Engineer: An isoleucine stands out in a glycine-rich loop of this target, elongation factor P from Novosphingobium. The binder is a helical minibinder of 71 residues.

Target sequence: MTRTMKPLLVSALALSAGLALAAPGGQIGALPMGDFVCELPGDATGPAGVHQAEEDFTVVNATTYTNFEGRGSYLLTGTQVVMTSGPKQGEKYHRISANFLRKLAPDGSDSTLRCIRRVTNNR

Starting binder: DDDDLSDEEFARKFRREVRKVVALFRRAGMPGYAESFRQFAYRLLKKARGPEDRQELRDLARDARVYLAMQ

Predicted structure:
């Protein structure tokens, strides 16, 4: 019976735990439920935003959104939202905060379109 | 179909699917996503009640596979 419980295995496990703590960017979770109202920036003399109604969507649970064309699914991975099916399939957002998304351009950069969850009484 | 399954049968089937998706994330070099997916999926399973919640769980697993295919 060899006792080959090497200290290196214990050290490797500790390193793995430390890496998991230091790199939380793999978090999978849910957007808050509610209506995300999307707008482009306004000008200095006009409205603060210019509503883009065709971009609006509603999060209805941990996996599902709806919009004017139908329903689809999404996945939140760290600070990125990917529409994984439905009328917005392939669209991506940078999650700035729980209620604030910025749509990604095709090259992966933030666009000027922002989608903001309408704050309502959720009861 | 899944809607005909008892809660225990659905949970066993879904846990098998979660293990497969976790393995896919790990093979893709994404162990942080693998662990986060597992924890999130099991939290949703624990709360799941009825066919709408079962659909949410099926969608979660499918979405993870779609995400991996896009990587």
């Amino acid at each position: 019976m060899t006792r080959t419980m090497k200290p290196l295995l214990v050290s490797a496990l500790a390193l793995s735990a430390g890496l998991a703590l230091a790199a939380p960017g793999g978090q999978i979770g849910a957007l808050p439920m509610g209506d995300f109202v999307c707008e482009l920036p306004g000008d200095a003399t006009g409205p603060a935003g210019v509503h883009q109604a065709e971009e609006d969507f509603t999060v209805v649970n941990a996996t599902t959104y709806t919009n004017f064309e139908g329903r689809g699914s999404y996945l939140l991975t760290g600070t990125q939202v990917v529409m994984t099916s439905g009328p917005k399939q392939g669209e991506k957002y940078h999650r700035i905060s729980a209620n604030f998304l910025r749509k990604l351009a095709p090259d992966g950069s933030d666009s000027t379109l922002r989608c903001i969850r309408r704050v309502t009484n959720n009861r | 179909d899944d809607d005909d399954l008892s809660d225990e049968e659905f949970a066993r089937k879904f846990r098998r699917e979660v293990r497969k998706v976790v393995a896919l994330f790990r093979r893709a070099g994404m162990p942080g996503y693998a662990e986060s997916f597992r924890q999130f999926a099991y939290r949703l399973l624990k709360k799941a009640r009825g066919p709408e919640d079962r659909q949410e769980l099926r969608d979660l697993a499918r979405d993870a596979r779609v995400y991996l295919a896009m990587q």

How do they meet?

Analyst: That isoleucine, the target's I28, touches the binder's F25 on helix 1 and Y33, S36, F37 and F40 on helix 2. Binder helix 3 runs from the target's N61, A62 and T63 across strands bearing S73, L75, T77, V82 and T84. All structures and outcomes here are computed predictions of the interface, not measurements. Each round of binder substitutions is compared with the template, the best design so far.

Engineer: What do E56Y, A64R and Y67M on helix 3 do together?

Analyst: Computed binding goes down sharply. In the template, E56 hydrogen-bonds to the target's A62 backbone, A64 grazes its L75, and Y67 rests against its L75 and T77. The variant has no reliable placement, and no single substitution can be blamed.

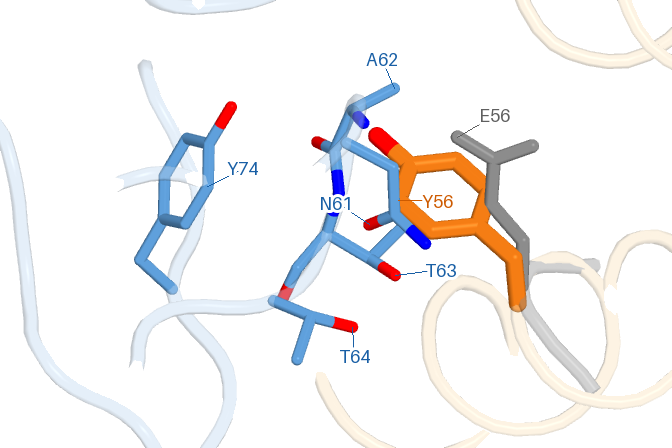
E56Y near target N61, A62 and T63, with the variant laid onto the earlier pose; in close-ups the old side chain is gray, the new one orange and the target blue. Here and below, any dashes link polar atoms that lie close in one sampled model; only those that persist from model to model count as bonds in the text.

Engineer: And L44F, on helix 2?

Analyst: It is predicted to be strongly deleterious. Leucine sits against the target's small A62, whereas with phenylalanine the binder's position becomes uncertain. A rigid ring may not fit there.

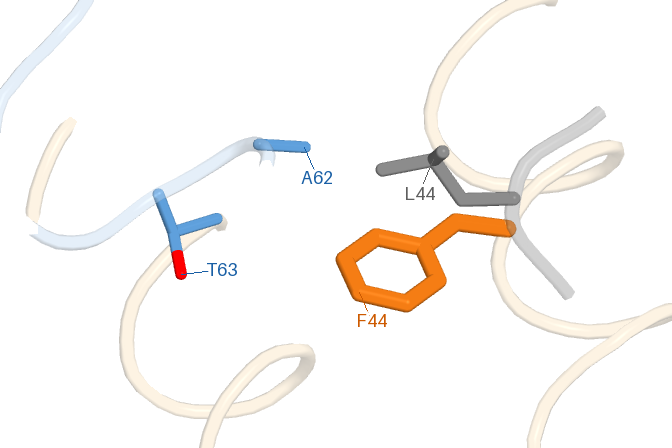
L44F beside target A62 and T63.

Engineer: What about L44H?

Analyst: Predicted binding is greatly reduced. Histidine only brushes the target's A62, and the binder's F25 loses touch with target I28. A polar ring seems a poor partner for alanine's methyl group.

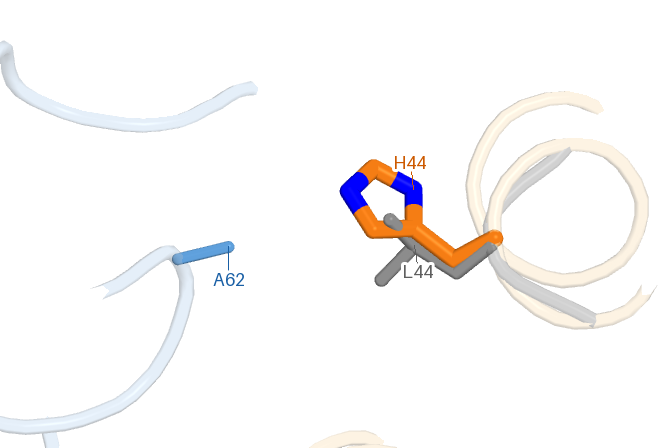
L44H beside target A62, with the old binder laid onto the new pose.

Engineer: How do L44G, D63L and Y67W fare?

Analyst: Computed binding goes far down, and the pose is unresolved. Glycine removes the side chain that meets target A62. Leucine cannot make D63's hydrogen bonds to target S73 and T84, and tryptophan puts a larger ring by target L75 and T77. Any of these could contribute.

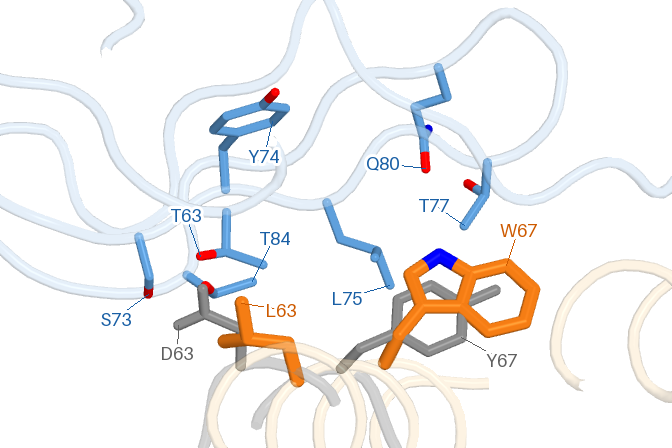
D63L and Y67W near target S73, L75, T77 and T84.

Engineer: Take Y33N, E56D and D63E.

Analyst: The set is predicted to be highly deleterious. Y33 hydrogen-bonds to the target's G25 backbone and touches its G26, I28 and T77, while asparagine has much less reach. The acid at 56 gets shorter and the one at 63 longer, which could misalign their hydrogen bonds. Without a dependable pose, that remains a guess.

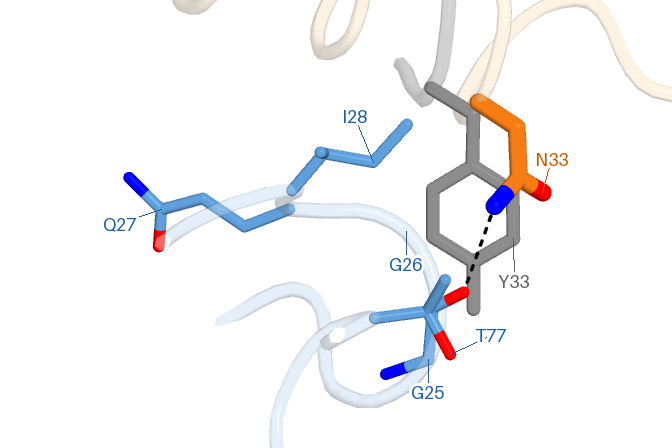
Y33N near target G25, G26, I28 and T77.

Engineer: What happens with Y33Q?

Analyst: Predicted binding is improved. Glutamine lies along the target's P24 and G25, hydrogen-bonding to the P24 backbone and to T77, which tyrosine only leaned against. A flexible amide may suit the loop's exposed backbone. The gain comes even though the binder's position 33, F25 and F37 all give up close contact with target I28. This design becomes the template.

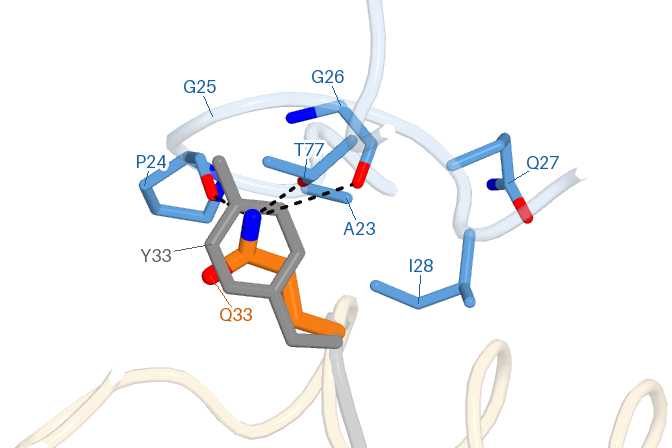
Y33Q with target P24, G25, I28 and T77.

Engineer: On that template, what does L44K do?

Analyst: Computed binding goes down. Lysine makes only glancing contact with target A62, where leucine sat snugly. As with the rings, the likely loss is the fit of a branched, nonpolar side chain.

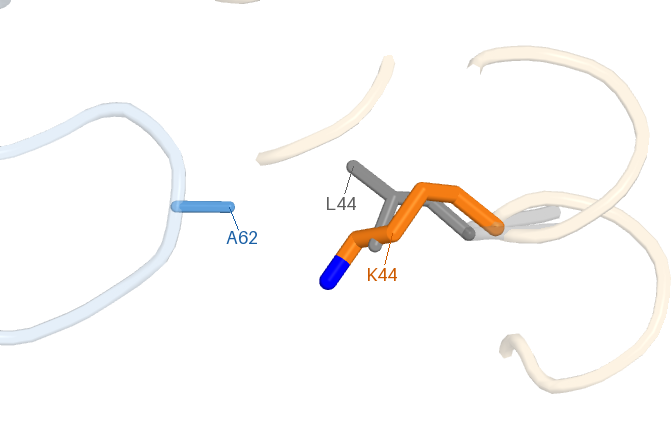
L44K beside target A62.

Engineer: And E56D alone?

Analyst: Predicted binding is heavily reduced. Glutamate touches the target's N61 and T63 and hydrogen-bonds to its A62 backbone. Aspartate instead bonds to target N61 and T64 and forms a salt bridge with its R71. The binder's F37 regains target I28, but V66 loses target T84 and Y67 loses target V82. The shorter acid may shift helix 3, at a cost its new partners do not repay.

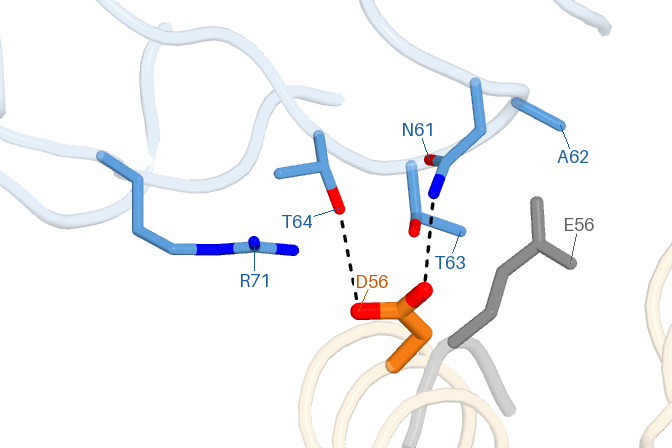
E56D among target N61, A62, T63, T64 and R71.

Engineer: Suppose L44F, Q55M and E56K come together.

Analyst: They are predicted to be severely deleterious, and the binder cannot be placed with confidence. Q55 has no lasting target contact to lose. Lysine at 56 reverses the charge near target R71, and L44F was already costly alone on the starting design, but their shares cannot be separated.

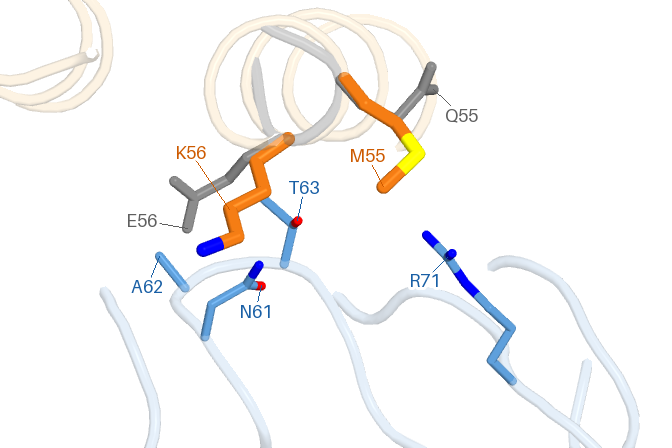
E56K and Q55M with target N61, A62, T63 and R71, the variant laid onto the earlier pose.

Engineer: What does E56Y do by itself?

Analyst: Computed binding goes down steeply, with no trustworthy pose. Tyrosine replaces the carboxylate at the target's N61, A62 and T63 with a bulky ring. Together with E56D, this suggests that glutamate's particular reach and shape matter. It might also account for the first round, though that used the earlier template.

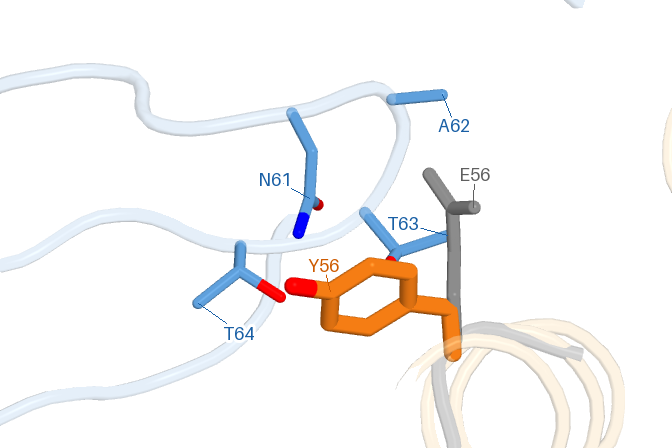
E56Y near target N61, A62, T63 and T64.

Engineer: How about S36H, on helix 2?

Analyst: Predicted binding is reduced by a wide margin. Serine hydrogen-bonds to the target's Q27 and to its I28 backbone. Histidine touches target G26, Q27 and I28 but keeps neither bond. A small hydroxyl probably fits close to the loop in a way a ring cannot.

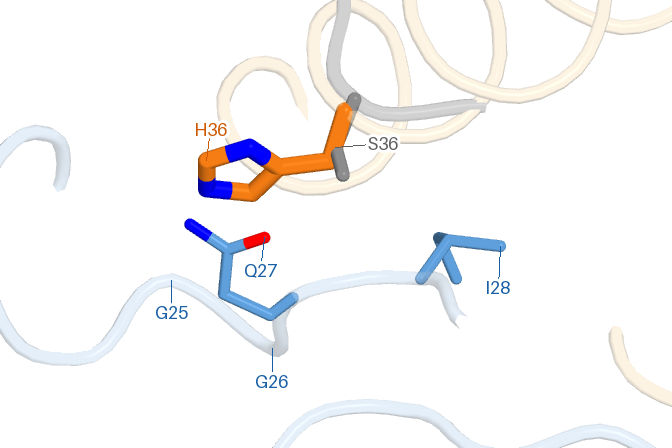
S36H against target G26, Q27 and I28.

Engineer: And M70F, at the end of helix 3?

Analyst: That substitution is predicted to be strongly deleterious. Methionine lies against the target's V82, while phenylalanine finds no stable contact. The binder's F37 returns to target I28 without making up the loss. Methionine's flexibility may be what lets it settle on the valine.

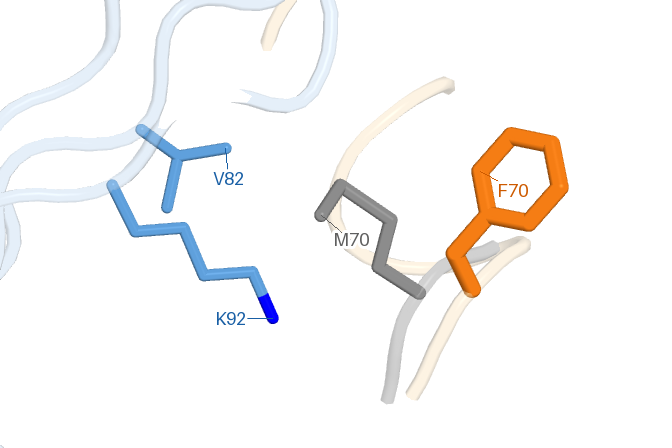
M70F near target V82 and K92.

Engineer: What comes of F37A?

Analyst: Computed binding goes down. Both side chains merely skim the target's I28, so the contacts do not explain it. The ring may help support the binder's own helices.

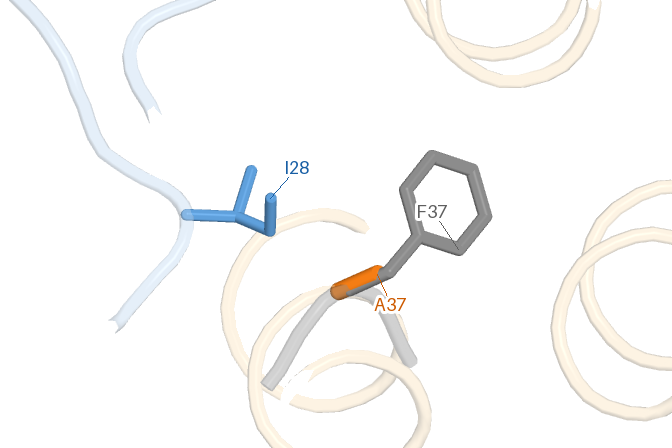
F37A near target I28.

Engineer: Consider F37H, D59E and M70L.

Analyst: Predicted binding is much reduced, and the placement is unreliable. Histidine makes position 37 more polar, glutamate lengthens a side chain that rests on target T63, and leucine brings branching next to target V82. Their separate effects are unknown.

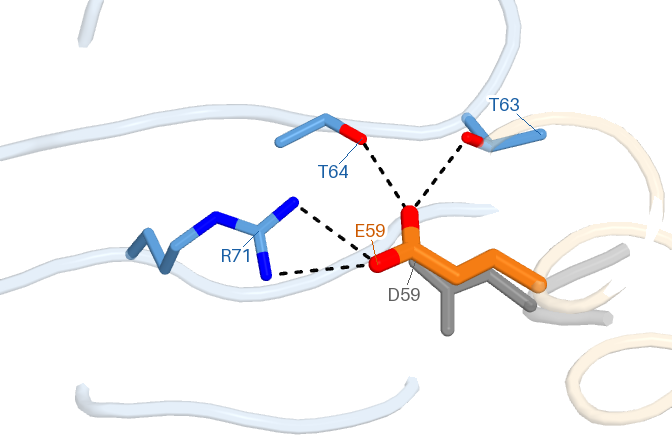
D59E near target T63, T64 and R71.

Engineer: What about Q33L, S36R and L60T?

Analyst: Computed binding goes down markedly, leaving the pose in doubt. Leucine cannot supply Q33's hydrogen bonds to target P24 and T77. Arginine is far larger than the serine beside target Q27 and I28, and threonine offers target T63 less nonpolar surface than L60 does. Each is a plausible cause.

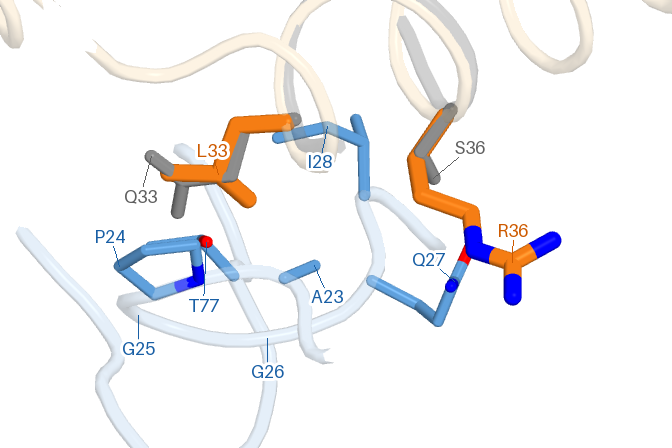
Q33L and S36R with target P24, Q27, I28 and T77, the variant laid onto the earlier pose.

Engineer: And Y67S?

Analyst: It is predicted to be very deleterious. Tyrosine spans the target's L75, T77 and V82, whereas serine scarcely reaches L75. This largely nonpolar patch apparently needs a broad side chain to cover it.

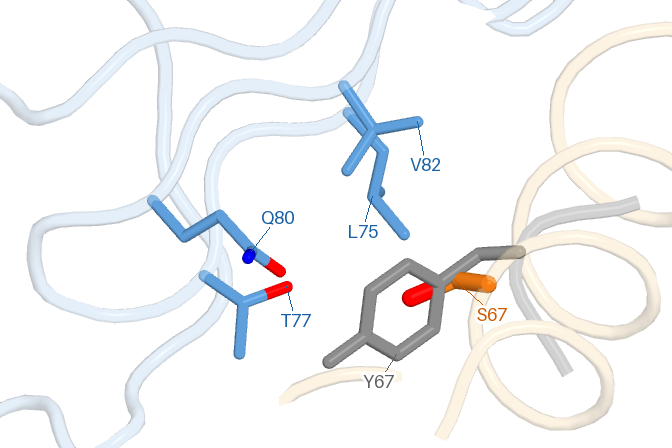
Y67S over target L75, T77 and V82.

Engineer: How do D59N, D63S and V66T fare?

Analyst: Predicted binding is improved. Position 59 trades its contact with target T63 for a hydrogen bond to target T64 and contact with target S73. Serine at 63 keeps aspartate's hydrogen bonds to target S73 and T84, and threonine at 66 stays against T84 as valine did. The binder's E56 also gains a backbone hydrogen bond to target T63. Neutral polar groups may suit this hydroxyl-rich surface better than acids, though no one substitution can take the credit. All three enter the template.

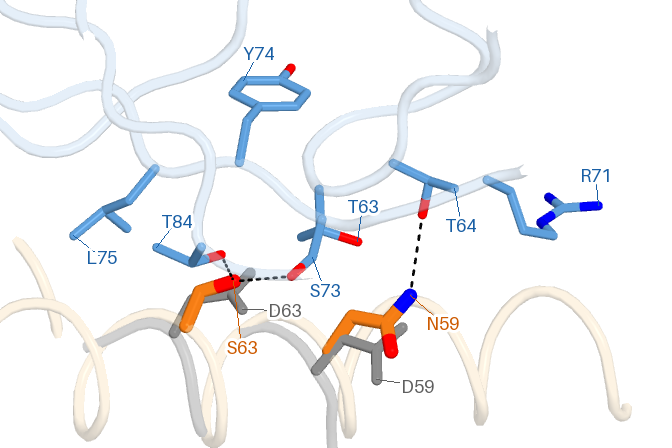
D63S and D59N with target T63, T64, S73 and T84.

Engineer: Which design is best overall?

Analyst: This one, carrying Y33Q, D59N, D63S and V66T. Its predicted binding is greatly improved over the start, and its interface is modelled with confidence.

Final binder: DDDDLSDEEFARKFRREVRKVVALFRRAGMPGQAESFRQFAYRLLKKARGPEDRQELRNLARSARTYLAMQ

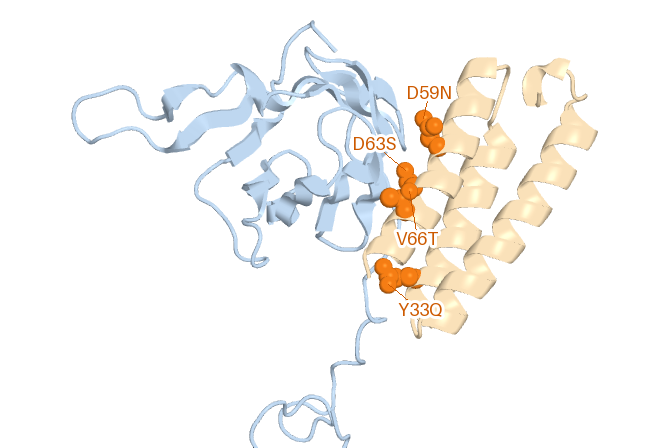
The final complex, with the target pale blue, the binder pale orange and side chains that differ from the start as orange spheres.

Engineer: So what does this target want from a binder?

Analyst: Along the target's glycine-rich loop, the predictions favor polar side chains that hydrogen-bond to backbone. In the final design the binder's Q33 bonds to target G25, and its small S36 to target I28. The binder's F40, never varied, covers target I28, G29, A30 and A62, and F37 is worth keeping despite its faint contact.

Around the target's A62 and T63, they favor leucine at binder position 44 and glutamate at 56, with L60 alongside. On the strands, they favor the neutral polar set of N59, S63 and T66 facing target T64, S73 and T84, then a broad Y67 and a flexible M70 over the target's L75, T77 and V82.

The predictions argue against histidine at binder position 36, rings or lysine at 44, a shorter acid or tyrosine at 56, phenylalanine at 70, and trimming the aromatics at 37 and 67.